# Nanobody design review: RloB domain-containing protein

The target was an RloB domain-containing protein from Bacteroidales.

Target sequence: MRKRKISKKKEPRTVFLVICEGETEREYVEILKLWYRLPVVIKTRVSGNKINQRLVDQYIYELGLDKDDDYRVFFVYDADIKDIVHRLKCMQGTLILSNPCIELWFMLHSKKFGKVCDSASIVKELKSSDTVWTNYQKGQFSYDQSKFLMTHTNKASENASKLRWPDNPSTNMSVFIDSLESVKKY

Starting nanobody, numbered sequentially along the chain: EVQLVESGGGLVQPGGSLTLSCAASGFTVGIVAMAWYRQAPGKKRELVAGIRVNGFKTYADSVKGRFTISRDNAKNSVYLQMNSLRAEDTAVYYCAAASPEYKPYNLEYYWGQGTLVTVSS

This is the structural model for those sequences.
């Protein structure tokens, strides 16, 4: 709770600390950051399988954030490793899970999909889902791929809404996007 | 505390219309995605309609063109206008919100208690 600022608009910018499993997740968040251009500071970290509450607290400390600051923590992870999902559920923050992997979310920008599938099969399905994805490689996005993601987010959200989160397949990435959109410019 | 209270359910003839309301408290409806789900006896709960923070609306294929979701931020409420009702629309209808709070267990939707809609002659 901001003590000196409760009676006024937020003077310090809201901070989103987005802790990503890997580089693909981080790069996607960077695309969103550029697209939205909101009065929110987005700080990304890549933590992989070593995520725990101590590491989160260290990131918060490194950013100079304390109890008076307005910040939110998000975990952007694949749900294909149950041990990591169980650990994340016990942590303070909003859990953004793509089951089996974030490439499901990318594919939903092109088409509906609802079959139980492993990560390798999802990547294969993504590459055949639209010509924009034919040359997809983890951890990087072409200009055309970035533009495609930025212009089809509503379609992806609609397709994701028809899946049962957190089952395979599913994703709640639209929760992160809604969180960005809820940050008002005024 | 977060609460969602549905109202407006009842008995209606085929071809009729009904408006469901969902009054929210403990959060502002404009900051999270809101949805209507339904569950018929012996079936899984299914999405009927959703509305995102940016106002984008989604519908189940079975209700497109007949149902309309809307949000009134001033009344902190979400509505489902149901037209051209059919027997297969008979179900308990639930209002749902993506978890509006920053909490360790922010993995679930908040649900209302549901309101029964029966479409019968």
């Amino acid at each position: 709770m901001r003590k000196r600022k409760i009676s006024k608009k937020k003077e310090p910018r809201t901070v989103f600390l987005v802790i990503c499993e890997g580089e693909t997740e981080r790069e996607y968040v960077e695309i969103l950051k550029l697209w939205y251009r909101l009065p929110v500071v987005i700080k990304t970290r890549v933590s992989g399988n070593k995520i725990n509450q101590r590491l989160v607290d260290q990131y918060i400390y490194e950013l100079g954030l304390d109890k008076d600051d307005d910040y939110r923590v998000f975990f952007v992870y694949d749900a294909d490793i149950k041990d990591i999902v169980h650990r994340l559920k016990c942590m303070q923050g909003t859990l953004i899970l793509s089951n089996p992997c974030i490439e499901l979310w990318f594919m939903l920008h092109s088409k509906k999909f609802g079959k139980v599938c492993d990560s390798a099969s999802i990547v294969k399905e993504l590459k055949s889902s639209d010509t924009v994805w034919t040359n997809y490689q983890k951890g990087q996005f072409s200009y055309d791929q970035s533009k495609f993601l930025m212009t089809h987010t509503n379609k992806a959200s609609e397709n994701a809404s028809k899946l049962r989160w957190p089952d395979n397949p599913s994703t709640n990435m639209s929760v992160f996007i809604d969180s960005l959109e809820s940050v008002k410019k005024y | 505390e977060v609460q969602l209270v549905e109202s407006g359910g009842g008995l209606v003839q085929p071809g009729g219309s009904l408006t469901l309301s969902c009054a929210a408290s403990g959060f502002t409806v404009g900051i999270v995605a809101m949805a209507w789900y339904r569950q018929a006896p012996g079936k899984k709960r299914e999405l009927v309609a959703g509305i995102r923070v940016n106002g984008f609306k989604t519908y189940a294929d079975s209700v497109k063109g007949r149902f309309t979701i809307s949000r009134d931020n001033a009344k902190n409420s979400v509505y489902l206008q149901m037209n051209s009702l059919r027997a297969e629309d008979t179900a308990v209808y639930y209002c749902a919100a993506a978890s509006p709070e920053y909490k360790p267990y922010n993995l679930e939707y908040y649900w209302g208690q549901g309101t029964l809609v029966t479409v019968s002659s």

All structures and shifts in binding described here were computed by a model assessing predicted interfaces, and none was measured.

## 1. F56Y and K103R

F56Y in CDR2 and K103R in CDR3 together increased predicted affinity over the starting design. F56 had rested against target N154. Tyrosine kept that contact and also reached target E158, forming a hydrogen bond of the kind a hydroxyl readily donates to a carboxylate. K103 had only grazed target G93, and R103 found no steady partner. Binder R52 lost a hydrogen bond to target S157. The contacts pointed to Y56 as the likelier contributor, though neither change was isolated. Both were kept, and this variant became the reference.

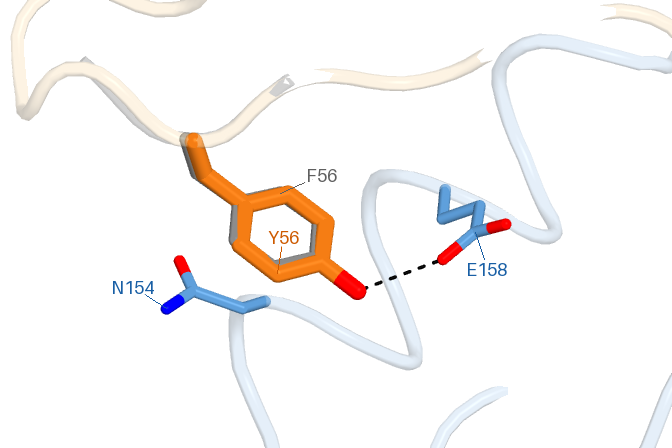
F56Y is shown with the old side chain in gray, the new one in orange, and target N154 and E158 in blue. Here and below, any dashes link polar atoms that lie close in one sampled model; a bond that most other predictions lack is treated as absent in the text.

## 2. R52S and Y105H

R52S with Y105H was predicted to be severely damaging, and neither was kept. In CDR2, R52 had formed salt bridges with target D178 and E181, hydrogen-bonded to N154 and lain against S157. In CDR3, Y105 had merely brushed target K89 and M91. The variant could not be placed reliably on the target. Serine lacks arginine's reach and charge, making it the more plausible cause.

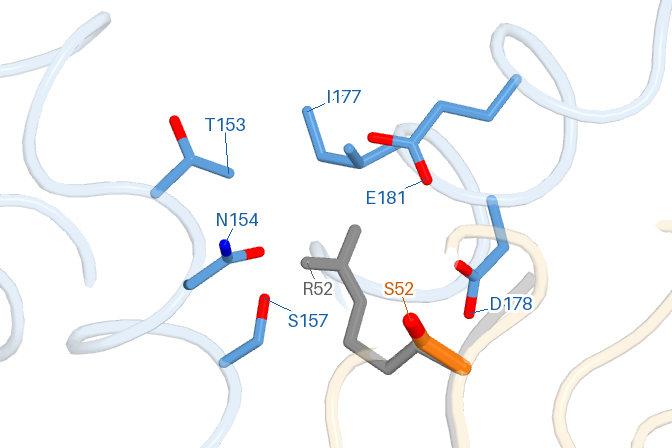
R52S is overlaid on the earlier design's pose, with target N154, S157, D178 and E181.

## 3. R52K

R52K alone came out far behind in the prediction and was discarded. Lysine preserved the positive charge, yet no dependable binding arrangement emerged. Charge alone therefore seemed insufficient: arginine's broad guanidinium group can probably engage target N154, D178 and E181 together in a way that a single amino group cannot.

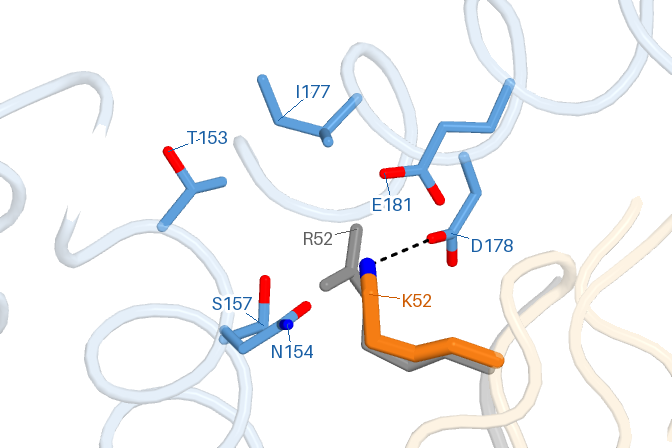
R52K is shown with target N154, S157, D178 and E181.

## 4. T58Y

The single CDR2 change T58Y was predicted to be advantageous. Threonine had contacted only target E158, whereas tyrosine lay across both E158 and S161, about one helical turn apart. Wider coverage of that helix probably explained the gain. Y58 entered the reference.

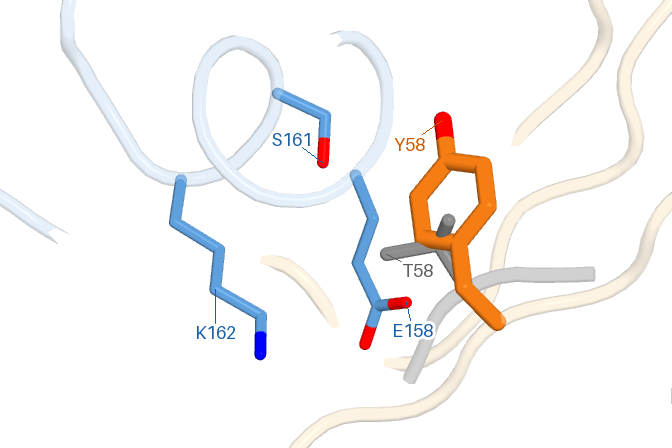
T58Y is shown with target E158, S161 and K162.

## 5. G30L and Y58F

Combining G30L with Y58F left predicted affinity about the same. F58 still covered target E158 and S161, suggesting that the ring mattered more than its hydroxyl. In CDR1, G30 had skimmed target K185, and leucine made no lasting contact. Binder R52 regained its hydrogen bond to target S157, while binder V53 lost its packing against target K185. The reference was unchanged.

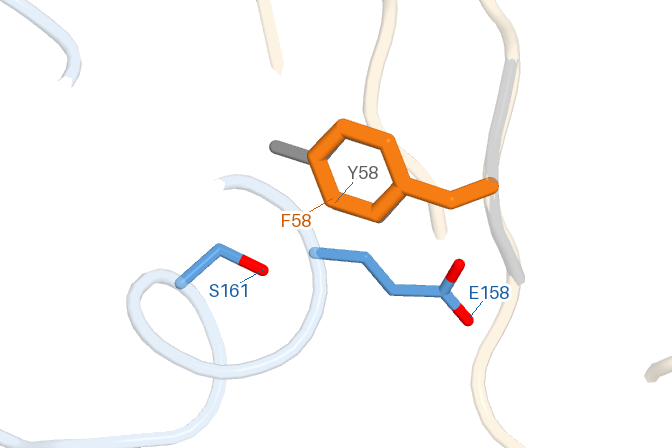
Y58F is shown with target E158 and S161.

## 6. Y58S and P104F

The variant carrying Y58S and P104F was inferior by the score and was set aside. S58 touched target E158 but no longer reached S161. P104 had lightly met target M91, and the larger phenylalanine found no stable partner. Binder V53 lost its contacts with target K185, and binder L107 replaced E108 against target W165. The decline fitted a need for a ring at position 58, although P104F could have contributed.

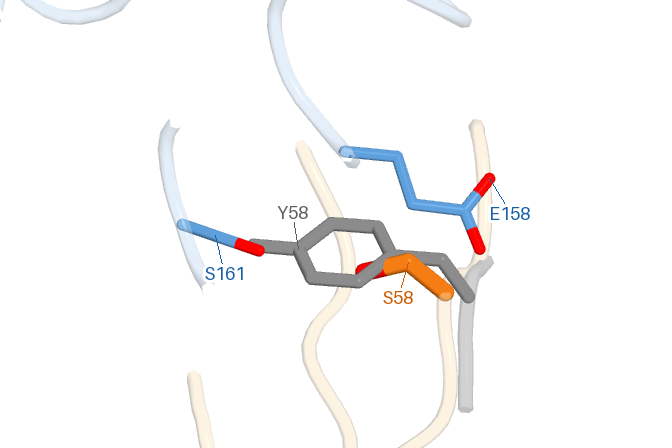
Y58S is shown with target E158 and S161.

## 7. P104V

P104V was predicted to be tolerated, with no clear gain or loss. Valine gave up proline's faint contact with target M91, which binder Y105 now lay against. Binder V53 lost its hold on target K185, while binder K64 gained a salt bridge to target E158 but approached the similarly charged K162. These shifts may have offset one another. The reference retained P104.

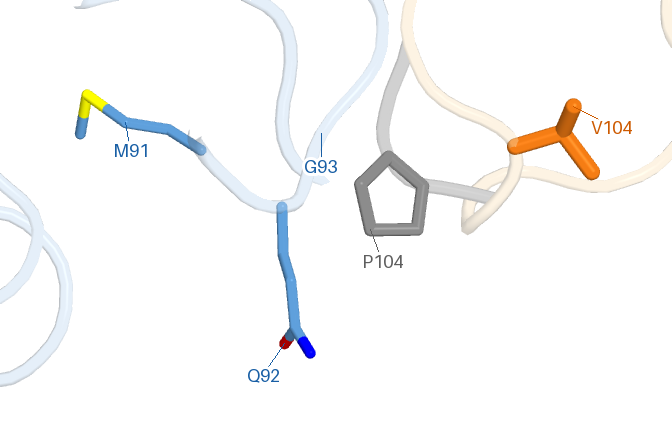
P104V is shown with target M91, Q92 and G93.

## 8. Y58V and Y105F

With Y58V and Y105F, predicted affinity decreased, so the reference stood. Like threonine and serine, V58 contacted target E158 but missed S161. Y105 had made only marginal contact with target K89, and F105 held no consistent contact. Binder D61 also lost a salt bridge to target K112. Although the changes were not separated, the result suggested that a small hydrophobic side chain could not replace the ring at position 58.

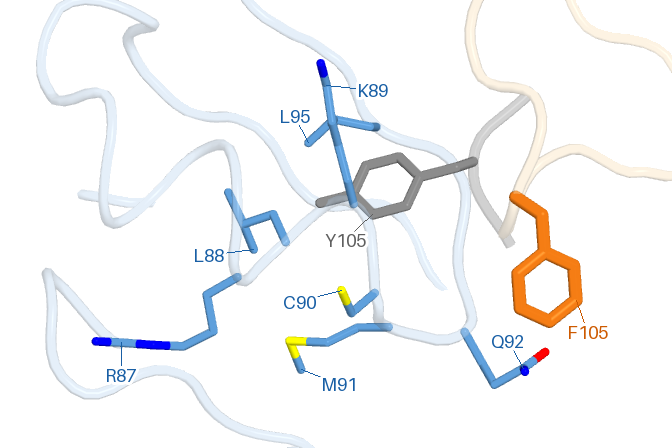
Y105F is shown with target residues including K89, M91 and Q92.

## 9. Y102P and N106F

Two CDR3 changes, Y102P and N106F, came out ahead in the prediction. Y102 had only grazed target R72, whereas proline sat against it. N106 had brushed target W165, while phenylalanine instead lay against target K89, whose long aliphatic stem can support a ring.

Binder R103 gained a hydrogen bond to the backbone of target Y71. Binder K64 gained a salt bridge to target E158, though near the positive K162. At target K185, binder V53 lost its contacts, but a potentially repulsive approach by binder R71 also disappeared. Proline may have favored a better-fitting loop while phenylalanine added packing, but their shares could not be separated. Both joined the reference.

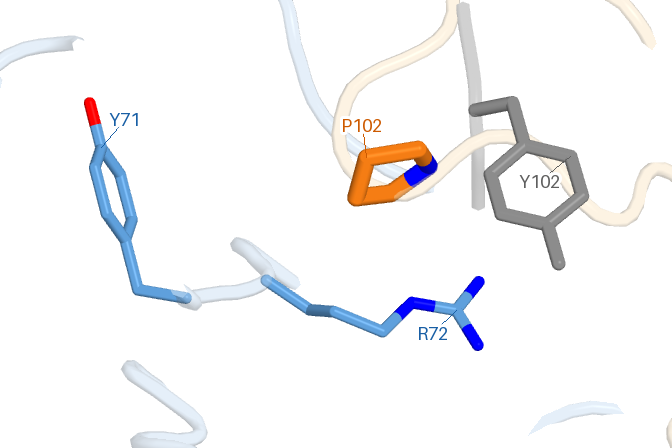
Y102P is shown with target Y71 and R72.

## 10. N54R and S99D

N54R with S99D sharply decreased predicted affinity, and neither was retained. N54 had hydrogen-bonded to target N154 and rested against target E181. Arginine kept the E181 contact, lost the hydrogen bond and put positive charge near target K185. S99 had lightly touched target R72, but aspartate formed no steady interaction. The nanobody shifted, and its V53 lost a backbone hydrogen bond to target D178 along with packing against D178 and S182. Bulk and repulsion at position 54 may have dislodged CDR2, though a role for S99D remained possible.

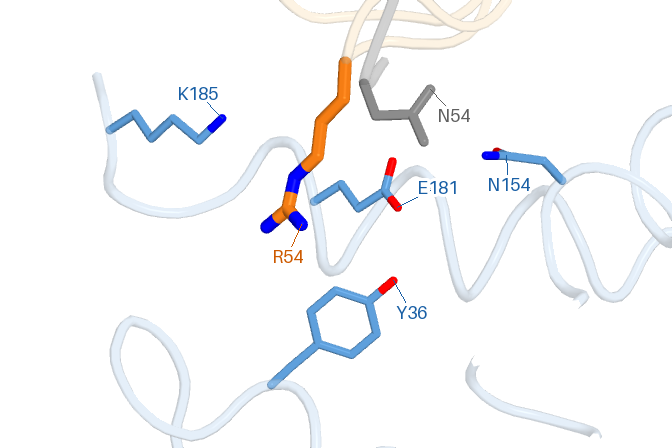
N54R is shown with target Y36, N154, E181 and K185.

## 11. Y58K and F106N

Y58K, paired with the reversion F106N, was far inferior by the score. The changes removed one ring from target E158 and S161 and another from target K89, and the model found no trustworthy placement for the variant. Any attraction between lysine and target E158 apparently failed to compensate for losing both patches. The reference kept both aromatic residues.

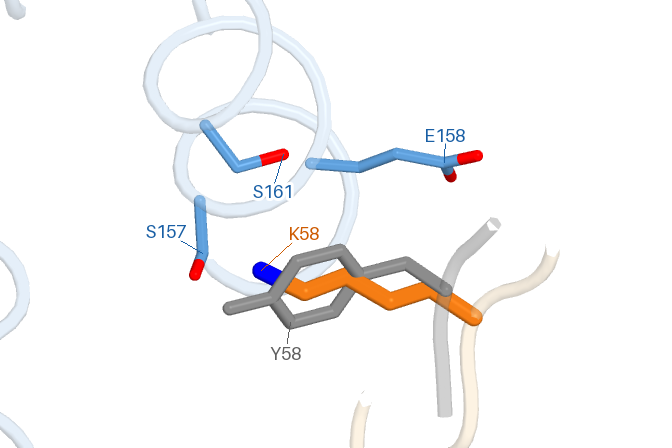
Y58K is shown with target S157, E158 and S161.

## 12. P102E

On its own, P102E was predicted to be damaging. Proline had rested against target R72, but glutamate formed no salt bridge there and only skimmed target Q92. Binder R103 lost contact with target V73, and binder P104 lost its backbone hydrogen bond to target G93. In the framework, K44 lost packing against target R164, while L47 gained contact with target K162. The neighboring losses suggested that proline helped shape CDR3, and it stayed in the reference.

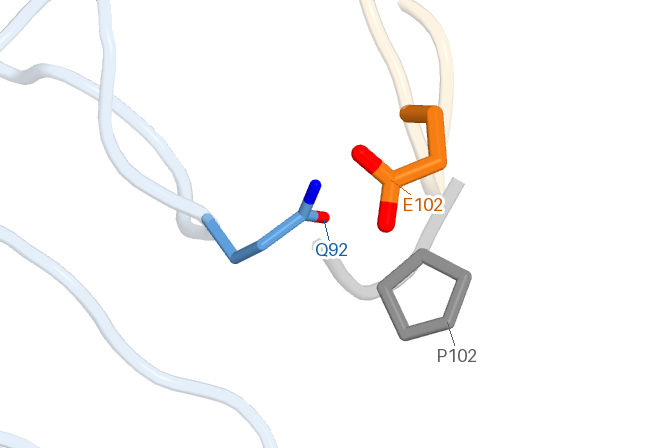
P102E is shown with target Q92, with the old binder overlaid on the new pose.

## 13. P102D and R103Y

P102D and R103Y together fell far behind the reference in the prediction and were dropped. Aspartate, like glutamate, failed to pair with target R72. R103 had hydrogen-bonded to the backbone of target Y71 and lain against Y71, V73 and Q92, whereas tyrosine made only glancing contacts with target M91, Q92 and G93. Binder P104 also lost its hold on target G93 and T94. A new contact between binder I31 and target S182 apparently did little to offset this loosening of CDR3.

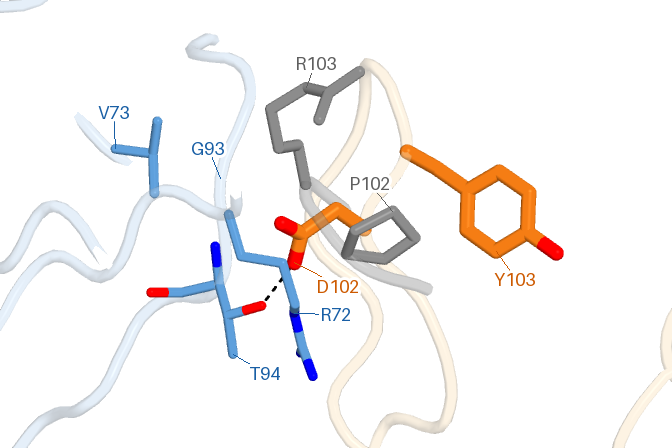
R103Y and P102D are shown with target R72, V73, G93 and T94, with the old binder overlaid on the new pose.

## 14. R52P and E108V

R52P with E108V was predicted to be highly damaging, leaving the reference in place. No reliable complex emerged. Proline could not reproduce R52's salt bridges to target D178 and E181 and may have distorted CDR2, while valine replaced a CDR3 side chain that had rested against target W165. The outcome matched the other R52 replacements, but the cost of E108V remained unknown.

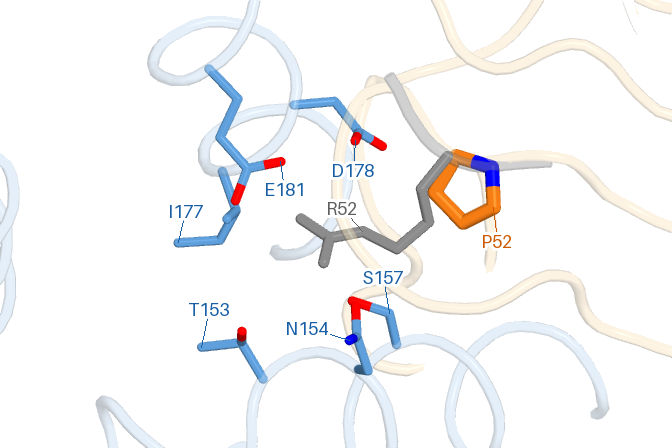
R52P is overlaid on the earlier design's pose, with target N154, S157, D178 and E181.

## 15. V53H

V53H caused a large decrease in predicted affinity and was not kept. Valine had nestled against target D178, E181 and S182, with a backbone hydrogen bond to D178. Histidine gained hydrogen bonds to target E181 and, through the backbone, K185, but lost the D178 bond and the S182 contact. Binder N54, K64 and R103 also lost interactions with target E181, E158 and V73, respectively, although binder G30 and L47 gained contacts. The larger, polar ring probably disturbed a close fit that the new bonds could not replace.

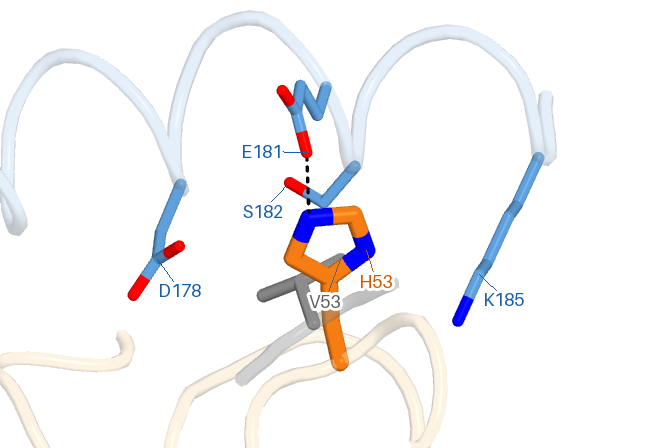
V53H is shown with target D178, E181, S182 and K185.

## The resulting design and what the target favors

Variant 9 was the best design overall, carrying F56Y, T58Y, Y102P, K103R and N106F. It came out far ahead of the start in the prediction, with a confidently modelled interface.

Final sequence: EVQLVESGGGLVQPGGSLTLSCAASGFTVGIVAMAWYRQAPGKKRELVAGIRVNGYKYYADSVKGRFTISRDNAKNSVYLQMNSLRAEDTAVYYCAAASPEPRPYFLEYYWGQGTLVTVSS

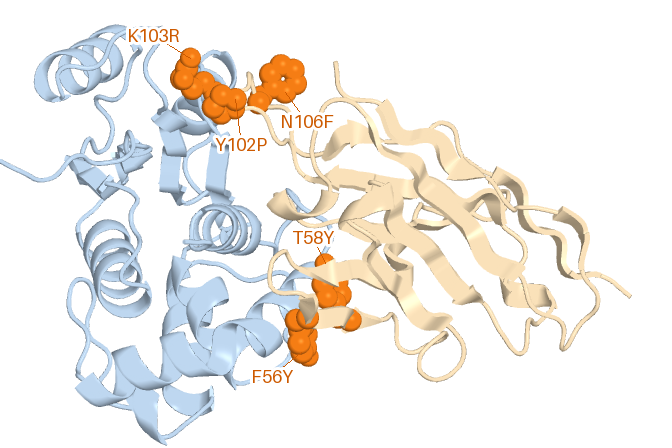
The final complex is shown with the target in pale blue, the binder in pale orange and side chains differing from the start as orange spheres.

The predictions favored a CDR2 closely matched to the target's helices. Its clearest requirements were arginine at binder position 52, facing target D178 and E181, and compact valine at 53. Small, polar N54 and the hydroxyl-bearing Y56 supplied hydrogen bonds to target N154 and E158, though neither was tested alone. Position 58 favored an aromatic ring spanning target E158 and S161.

In CDR3, the favored combination was rigid P102 against target R72, a long hydrogen-bond donor at 103 reaching the target Y71 backbone, and aromatic F106 against target K89. Position 104 tolerated valine, but that test preceded the changes at 102 and 106.

The predictions argued against replacing binder R52, even with lysine, and against histidine at 53 or acidic residues at 102. Paired changes also cautioned against arginine at 54, small side chains or lysine at 58, and tyrosine at 103. A nearby opposite charge on the target was a poor guide unless the side chain also preserved the modelled fit.